The target is a bacterial nucleotidyltransferase substrate binding protein of the HI0074 family.

Target sequence: MLDLRSLKKALEALKIAFEIYDQNLLPDHSPEKIVLRDGVIQRFEFTFELSWKTLKRYLEEYGLEKVDSLNNRDLFRIGFEQGLLDDPEVWFHYLKMRNQSSHVYDDAKATIVFASARNFQQDAQYLIERLEAKIQ

Starting nanobody, numbered sequentially: DVQLVESGGGLVQAGGSLGLSCAASGTIAKVNSMGWYRQAPGKQREMVATSFSSGSTIYADSAKGRFTISRDNAKNTVYLQMNSLKPEDTAVYYCNYDEYSRDDSGIEYWGQGTQVTVSS

A model of the two together, with the target as the first chain:
């Protein structure tokens, strides 16, 4: 049985990190605000990793052939075909952002990753809802 | 080789509107996204909006509700309609095309930028 609890908790932690960031009134370039931003990026990384791993486990459990050799791009395309992702091209973008998040010491790159992470919340929520509908 | 050419920048009063366009010349294999970024003096470059070939869009918080991105796939052209402009929207606006890669090594293309100045 597919277990969504870890993914749900990760997404909730990401949402909370955004709330804390948004409630902080200091300028975006302040050290405190940068620490909060980097915390959001780390929670985006973790939630994105759990998202694609959970999608992969679903496809394995429901009898799709040879999911163990799929790269992430194939995984997202199949996830879309199965009605689990709304748009695989947006998920390709999140993969790129995840790969760039290791450069958070570069403020320009961190800012771009942060903006994408904000939009990721709704797509991760969509995935969870689609997975819940499928396993009922 | 691919060149991106932005147009539509200029001077506008606060509360006004501008439409930007960016056309690609040359051959691009397959475009995953076409987007707009901006950089104000002394600031970091930031994403404004991104349009995917699927029709999906992503907006920065500062652009939501005021800016609309659209694209014409037949012309390899992306547009940004900017309404309710504010002085803080003053920046050089760059278009960015991101090409698909089979192995995640996609090629990014950047325009030279167009100046948008919003007077108070």
């Amino acid at each position: 049985m597919l277990d969504l609890r870890s993914l749900k908790k990760a997404l909730e932690a990401l949402k909370i990190a955004f709330e804390i960031y948004d409630q902080n009134l200091l300028p975006d370039h302040s050290p405190e605000k940068i620490v909060l931003r980097d915390g959001v990026i780390q929670r985006f990384e973790f939630t994105f990793e759990l998202s694609w791993k959970t999608l992969k486990r679903y496809l394995e459990e429901y009898g799709l052939e040879k999911v163990d050799s799929l790269n992430n791009r194939d995984l997202f395309r199949i996830g879309f075909e199965q009605g689990l992702l709304d748009d695989p091209e947006v998920w390709f973008h999140y993969l790129k952002m995840r790969n760039q998040s290791s450069h958070v010491y570069d403020d320009a790159k961190a800012t771009i990753v942060f903006a994408s992470a904000r939009n990721f919340q709704q797509d991760a929520q969509y995935l969870i809802e689609r997975l819940e509908a499928k396993i009922q | 080789d691919v060149q991106l050419v932005e147009s539509g920048g200029g001077l506008v009063q606060a509360g006004g509107s501008l439409g930007l366009s960016c056309a690609a010349s040359g051959t691009i294999a397959k475009v995953n996204s076409m987007g707009w970024y901006r950089q104000a003096p002394g600031k970091q470059r930031e994403m404004v909006a991104t349009s995917f070939s699927s029709g999906s869009t992503i907006y920065a918080d500062s652009a939501k509700g005021r800016f609309t991105i659209s694209r014409d796939n037949a012309k390899n052209t992306v547009y940004l309609q900017m309404n309710s402009l504010k002085p803080e929207d003053t920046a050089v606006y760059y278009c960015n095309y991101d090409e698909y890669s089979r192995d995640d090594s996609g090629i990014e293309y950047w325009g030279q930028g167009t100046q948008v100045t919003v007077s108070s």

All structures and binding changes described here are computed predictions, not measurements.

## Design 1: position 52

Is p.Phe52Tyr predicted to retain, exceed or fall short of the starting nanobody's binding?

Result: It falls far short. In the binder's CDR2 loop, Phe52 rests against target Glu89, Val90 and His93. Tyrosine adds only a hydroxyl, which may not fit there, but the variant cannot be placed reliably, so the cause is uncertain. The starting nanobody remains the working design.

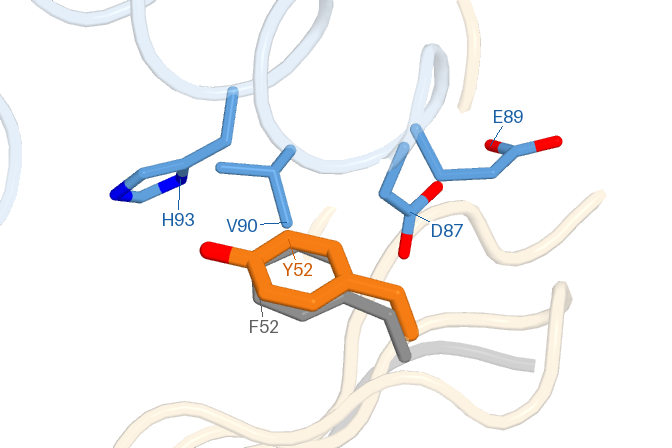
p.Phe52Tyr near target Asp87, Glu89, Val90 and His93, with the old side chain gray, the new one orange and target residues blue. These views use one predicted model apiece and draw its polar contacts as dashes; the description keeps to bonds found in a majority of the models.

## Design 2: positions 53, 104 and 108

Is p.Ser53Asn + p.Asp104Trp + p.Glu108Trp a poorer predicted binder than the working design?

Result: Yes, a poorer one. Asn53 keeps only the backbone hydrogen bond of serine's two bonds to target Glu89. In CDR3, Trp104 lies against target Leu95 as aspartate does, while Trp108 trades a salt bridge with target Lys96 for packing on Met97, Gln100 and Ile112. The binder shifts, and the added bulk apparently fails to repay the lost polar bonds.

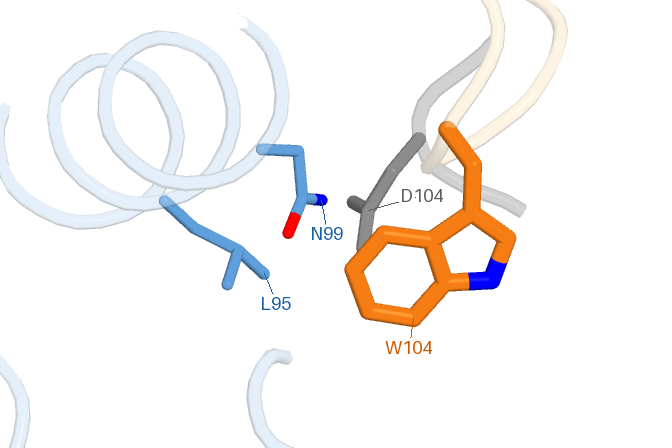
p.Asp104Trp near target Leu95 and Asn99, with the old binder laid onto the new pose.

## Design 3: position 58

How is predicted binding affected by p.Ile58Ala?

Result: Negatively. Ile58 in CDR2 packs against target Asn119, which the shorter alanine hardly reaches. Binder Val31 and Tyr100 gain contacts elsewhere, but these do not seem to make up for isoleucine's packing.

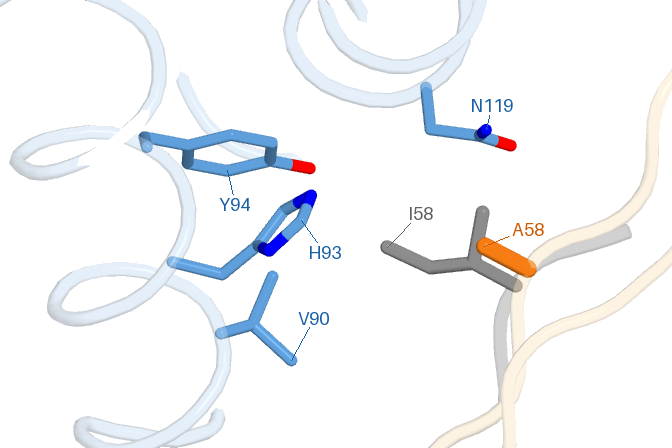
p.Ile58Ala near target Val90, His93, Tyr94 and Asn119.

## Design 4: position 56

Is p.Ser56Val expected to bind worse than the working design?

Result: Yes, far worse. Ser56 in CDR2 hydrogen-bonds to target Asp87, and valine has no hydroxyl to offer that carboxylate. This is a plausible cause, though the variant yields no dependable structure to check it against.

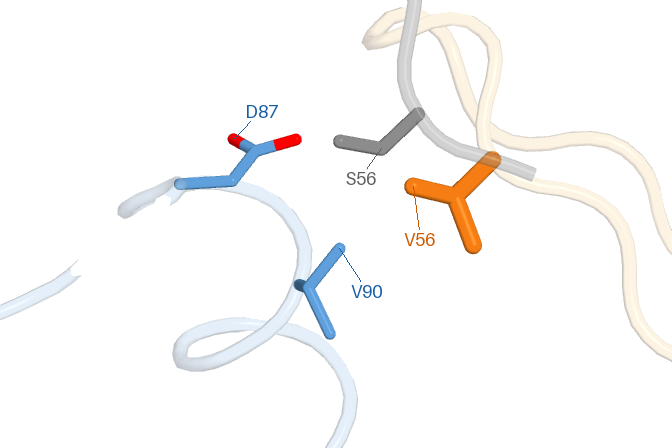
p.Ser56Val near target Asp87 and Val90.

## Design 5: position 98

What does p.Asp98Glu do to the modelled strength of the complex?

Result: It strengthens it. Glu98 in CDR3 keeps the salt bridge to target Lys96 and now also packs against that lysine, perhaps helped by its extra methylene. Binder Val31 also gains contact with target Glu89. This becomes the working design.

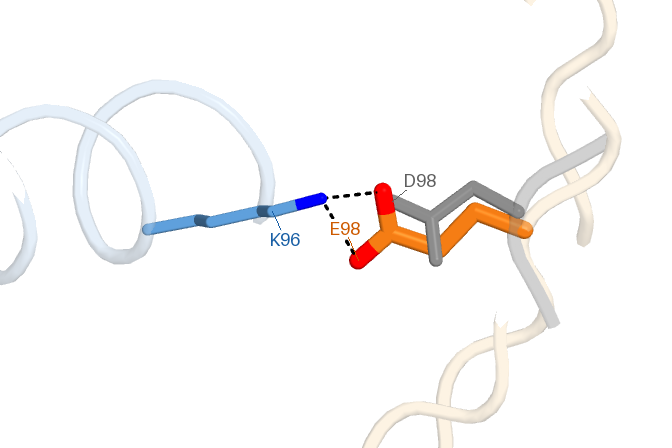
p.Asp98Glu beside target Lys96.

## Design 6: positions 103, 104 and 107

Does p.Asp103Ser + p.Asp104Ser + p.Ile107Lys retain, exceed or fall short of the working design's predicted binding?

Result: It falls far short. In the working design, Asp104 now forms a salt bridge with target Arg73, whereas Ser104 only grazes Arg73 and Phe92. Ser103 adds faint contact with target Asn71 and Phe92, and position 107 has no stable partner before or after. Binder Ser53 also loses its bonds to target Glu89, so making CDR3 more positive may disturb CDR2 as well.

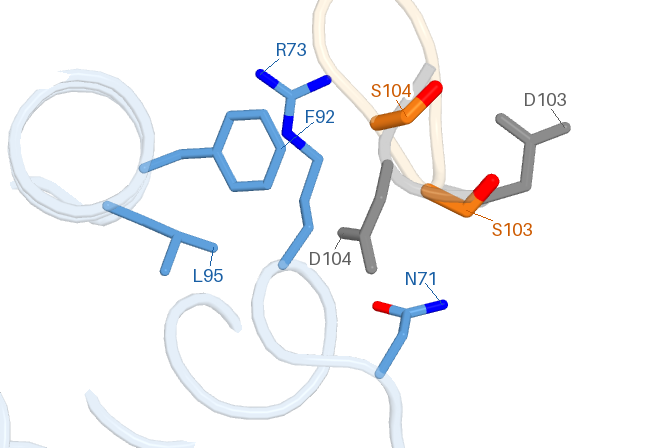
p.Asp103Ser + p.Asp104Ser near target Asn71, Arg73, Phe92 and Leu95.

## Design 7: positions 31, 104 and 107

Is p.Val31Ile + p.Asp104Ser + p.Ile107Lys predicted to be a poorer binder than the working design?

Result: Yes, much poorer. Val31 in CDR1 sits against target Glu89 and Phe92, but Ile31 makes no lasting contact. Ser104 again gives up the bridge to target Arg73, Lys107 finds no partner, and binder Ser53 and Ser54 lose bonds to target Glu89. The two replacements shared with design 6 are suspects, though neither is tested alone.

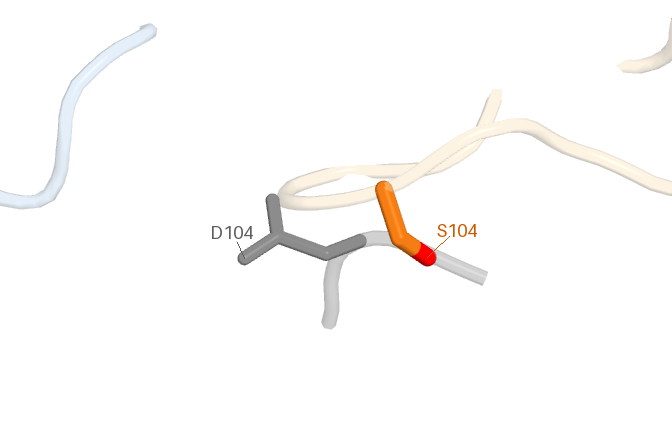
p.Asp104Ser, with the old binder laid onto the new pose and no target residue close enough to draw.

## Design 8: position 101

How does p.Ser101Thr affect computed binding?

Result: It doesn't, really. Ser101 in CDR3 brushes target Arg73, and Thr101 makes a backbone hydrogen bond to it. The new bond brings no clear benefit, and the working design keeps serine.

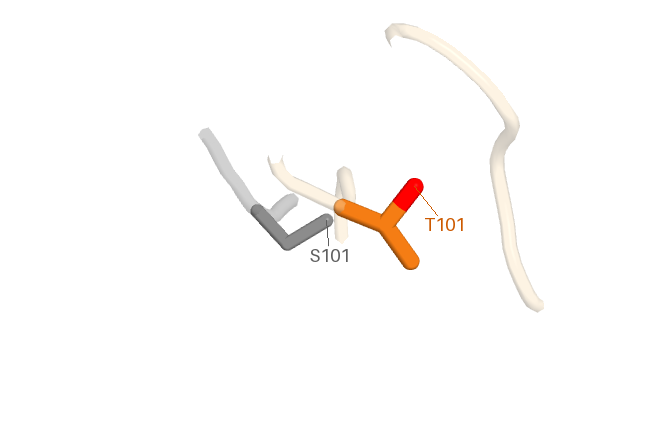
p.Ser101Thr, with no target residue close enough to draw.

## Design 9: positions 52, 53 and 104

Is p.Phe52Leu + p.Ser53Tyr + p.Asp104Ile predicted to bind worse than the working design?

Result: Yes, far worse. Leu52 still meets target Val90 and His93 but misses Glu89, and Tyr53 leans on that glutamate without serine's hydrogen bonds. Ile104 leaves target Arg73 for Leu95 and Lys96. Binder Ser54 also loses its backbone bond to target Glu89, so a loosened CDR2 is a likely contributor.

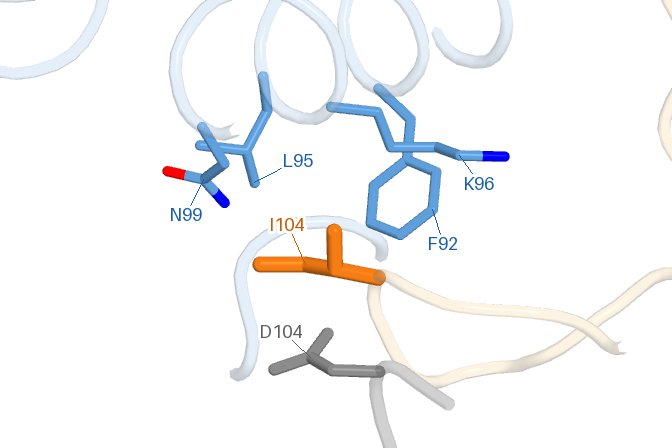
p.Asp104Ile near target Phe92, Leu95, Lys96 and Asn99, with the old binder laid onto the new pose.

## Design 10: position 32

What does p.Asn32Pro do to the predicted strength of the complex?

Result: It weakens it. Asn32 in CDR1 only skims target Glu89, and Pro32 has no steady contact. So small a change explains little, though proline may distort the loop by restricting its backbone.

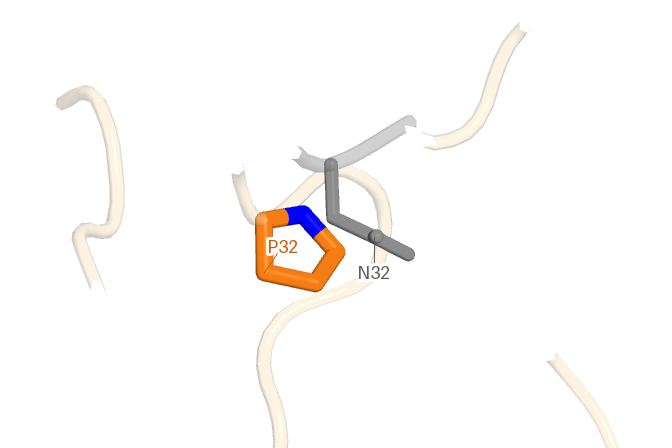
p.Asn32Pro, with no target residue near enough to show.

## Design 11: positions 57, 58 and 101

Is p.Thr57Gly + p.Ile58Thr + p.Ser101Asn expected to retain, exceed or fall short of the working design's binding?

Result: It falls far short. Gly57 loses a faint contact with target Asn119, and Thr58 scarcely reaches the same residue. Asn101 gains a backbone bond to target Arg73, while binder Asp61 stops packing against target Arg118. The lost packing at position 58 echoes design 3, although a more flexible backbone at Gly57 could also matter.

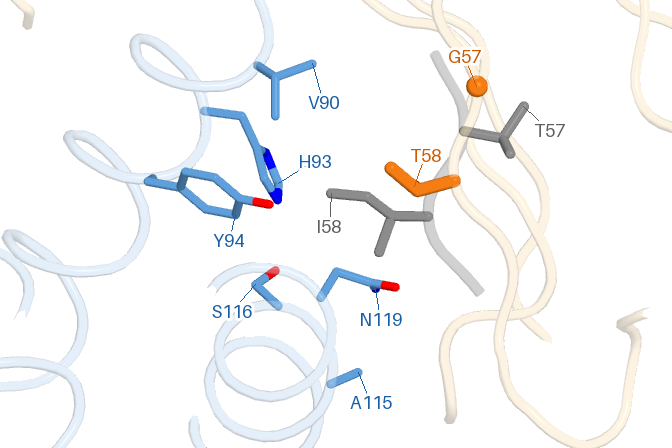
p.Thr57Gly + p.Ile58Thr near target Val90, His93, Tyr94 and Asn119.

## Design 12: positions 54, 58 and 59

Is p.Ser54Asn + p.Ile58Phe + p.Tyr59Leu modelled as a poorer binder than the working design?

Result: Yes, much poorer. Asn54 preserves serine's bonds to target Asp87 and Glu89, and Phe58 extends its packing from target Asn119 to Val90 and Tyr94 too. However, Leu59 loses a light touch on target Ala115, and the binder's framework Asp61 loses its salt bridge with target Arg118. That loss may outweigh the broader packing.

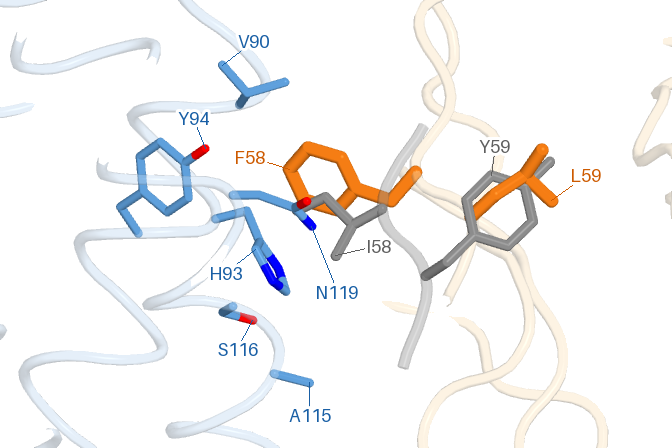
p.Ile58Phe + p.Tyr59Leu near target Val90, Tyr94, Ala115 and Asn119.

## Design 13: positions 52, 54 and 98

How is predicted binding affected by p.Phe52Tyr + p.Ser54Gly + p.Glu98Arg?

Result: Very negatively. No reliable bound arrangement emerges, so the new contacts are unknown. Tyr52 is already harmful alone, Gly54 removes a hydroxyl beside target Asp87, and Arg98 puts a positive charge where glutamate pairs with target Lys96. Each could contribute.

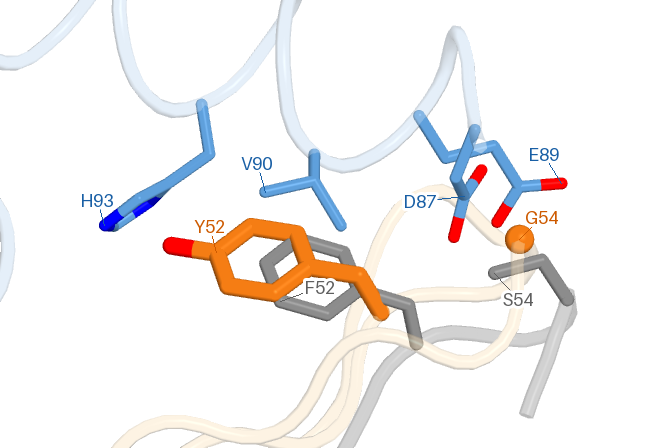
p.Phe52Tyr + p.Ser54Gly near target Asp87, Glu89, Val90 and His93, with the variant laid onto the earlier design's pose.

## Design 14: positions 98, 101 and 104

Is p.Glu98Asp + p.Ser101Thr + p.Asp104Gly expected to bind worse than the working design?

Result: No, it is predicted to bind better. The restored Asp98 keeps both packing and a salt bridge with target Lys96, and Thr101, like serine, only grazes target Arg73. Gly104 exchanges the bridge to that arginine for a backbone hydrogen bond to target Asn99. Binder Tyr59 gains a backbone bond to target Asn119, and binder Tyr100 both bonds to and packs against target His93.

Glycine's flexibility may let CDR3 settle more comfortably, but its effect is not isolated. The bridge from position 104 is evidently dispensable here, so its loss alone is unlikely to explain designs 6, 7 and 9. All three replacements enter the working design.

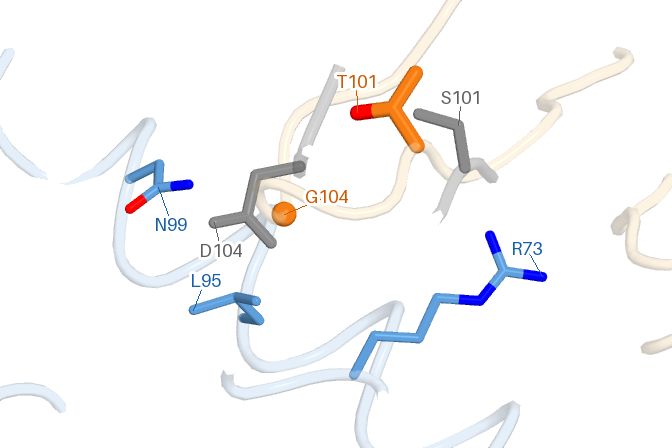
p.Ser101Thr + p.Asp104Gly near target Arg73, Leu95 and Asn99, with the old binder laid onto the new pose.

## Design 15: position 31

What does p.Val31Glu do to the computed strength of the complex?

Result: Nothing notable. Val31 rests on target Glu89 and Phe92. Glu31 forms salt bridges with target Arg73 and Arg77, but leaves Phe92 and sits against the negatively charged Glu89. Gains and penalties may cancel, and valine stays.

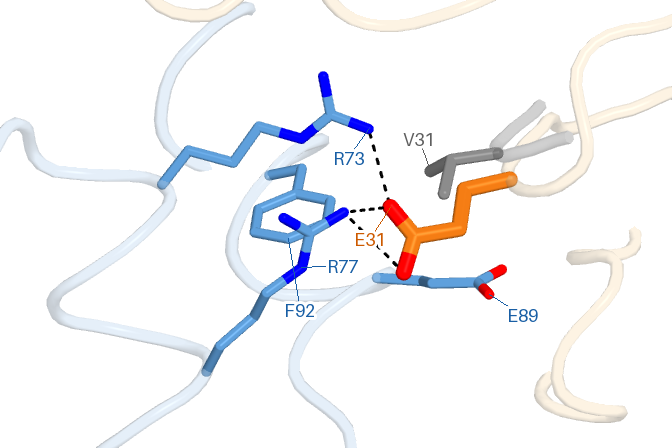
p.Val31Glu near target Arg73, Arg77, Glu89 and Phe92.

## Design 16: positions 53, 54 and 100

Does p.Ser53Ile + p.Ser54Thr + p.Tyr100Val retain, exceed or fall short of the working design's modelled binding?

Result: It falls far short. Ile53 and Thr54 lose the hydrogen bonds to target Glu89, though Thr54 still bonds to target Asp87. Tyr100 lies across target Phe92, His93 and Lys96 and bonds to His93 and Arg73, whereas Val100 merely packs against that arginine. Binder Val31 and Gly104 lose contacts too, suggesting damage across all three loops.

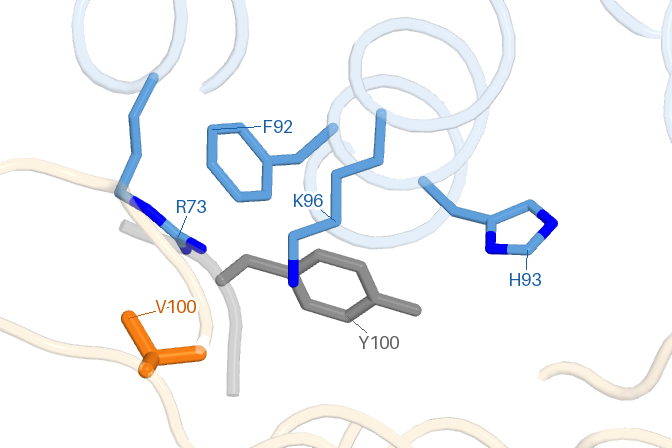
p.Tyr100Val near target Arg73, Phe92, His93 and Lys96.

## Design 17: position 58

Is p.Ile58Asn a poorer predicted binder than the working design?

Result: Yes, far poorer. Ile58 now packs against target His93 and Asn119, while the polar Asn58 only brushes target Tyr94 and Asn119. The binder shifts, losing the backbone bonds from its Tyr59 and Gly104 and the packing of its Asp61. Isoleucine's nonpolar shape probably helps seat the nanobody.

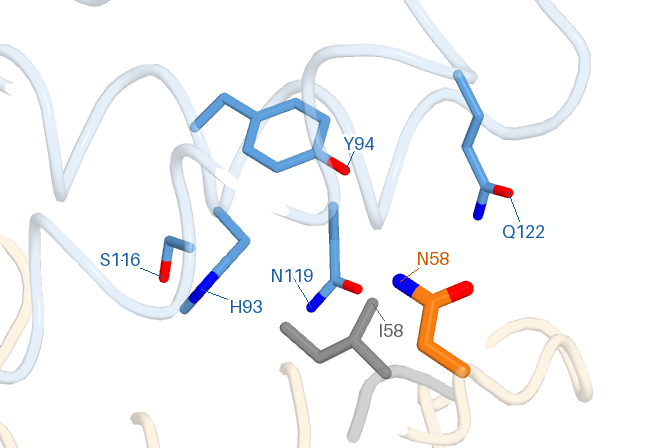
p.Ile58Asn near target His93, Tyr94, Ser116, Asn119 and Gln122.

## Which design comes out best?

Design 14 is predicted to bind far better than the start, with a confidently modelled interface. Because position 98 returns to aspartate, its net change is p.Ser101Thr + p.Asp104Gly.

Final sequence: DVQLVESGGGLVQAGGSLGLSCAASGTIAKVNSMGWYRQAPGKQREMVATSFSSGSTIYADSAKGRFTISRDNAKNTVYLQMNSLKPEDTAVYYCNYDEYTRDGSGIEYWGQGTQVTVSS

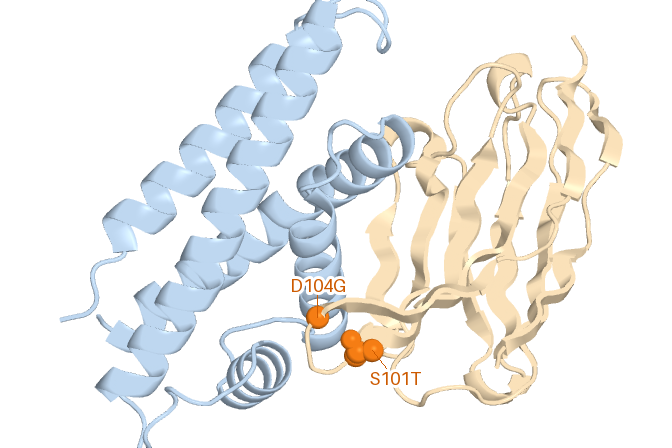
The final complex, with the target pale blue, the binder pale orange and the side chains that differ from the start as orange spheres.

## What does this target want from a binder?

In CDR2, the predictions favor Phe52 against target Glu89, Val90 and His93, with small hydrogen-bonding serines at 53, 54 and 56 facing target Asp87 and Glu89. Binder position 58 does best with isoleucine against target His93 and Asn119.

In CDR3, they favor acidic side chains at 98 and 108 around target Lys96, with either aspartate or glutamate workable at 98. The best design also has aromatic Tyr100 across target Phe92 and His93, Arg102 paired with target Asp74, and flexible Gly104 bonded to target Asn99, although none of these is tested alone. Its unchanged framework supplies Asp61 for target Arg118, Tyr37 for target Ile112, and Gln44 for target Asp107 and Ala108.

The predictions argue against tyrosine at binder position 52, valine at 56, small or polar residues at 58 and proline at 32. They also disfavor combinations that enlarge Ser53 or pair Ser104 with Lys107. An added contact is not enough by itself: the favored designs keep CDR2's hydrogen bonds and packing intact while CDR3 adjusts.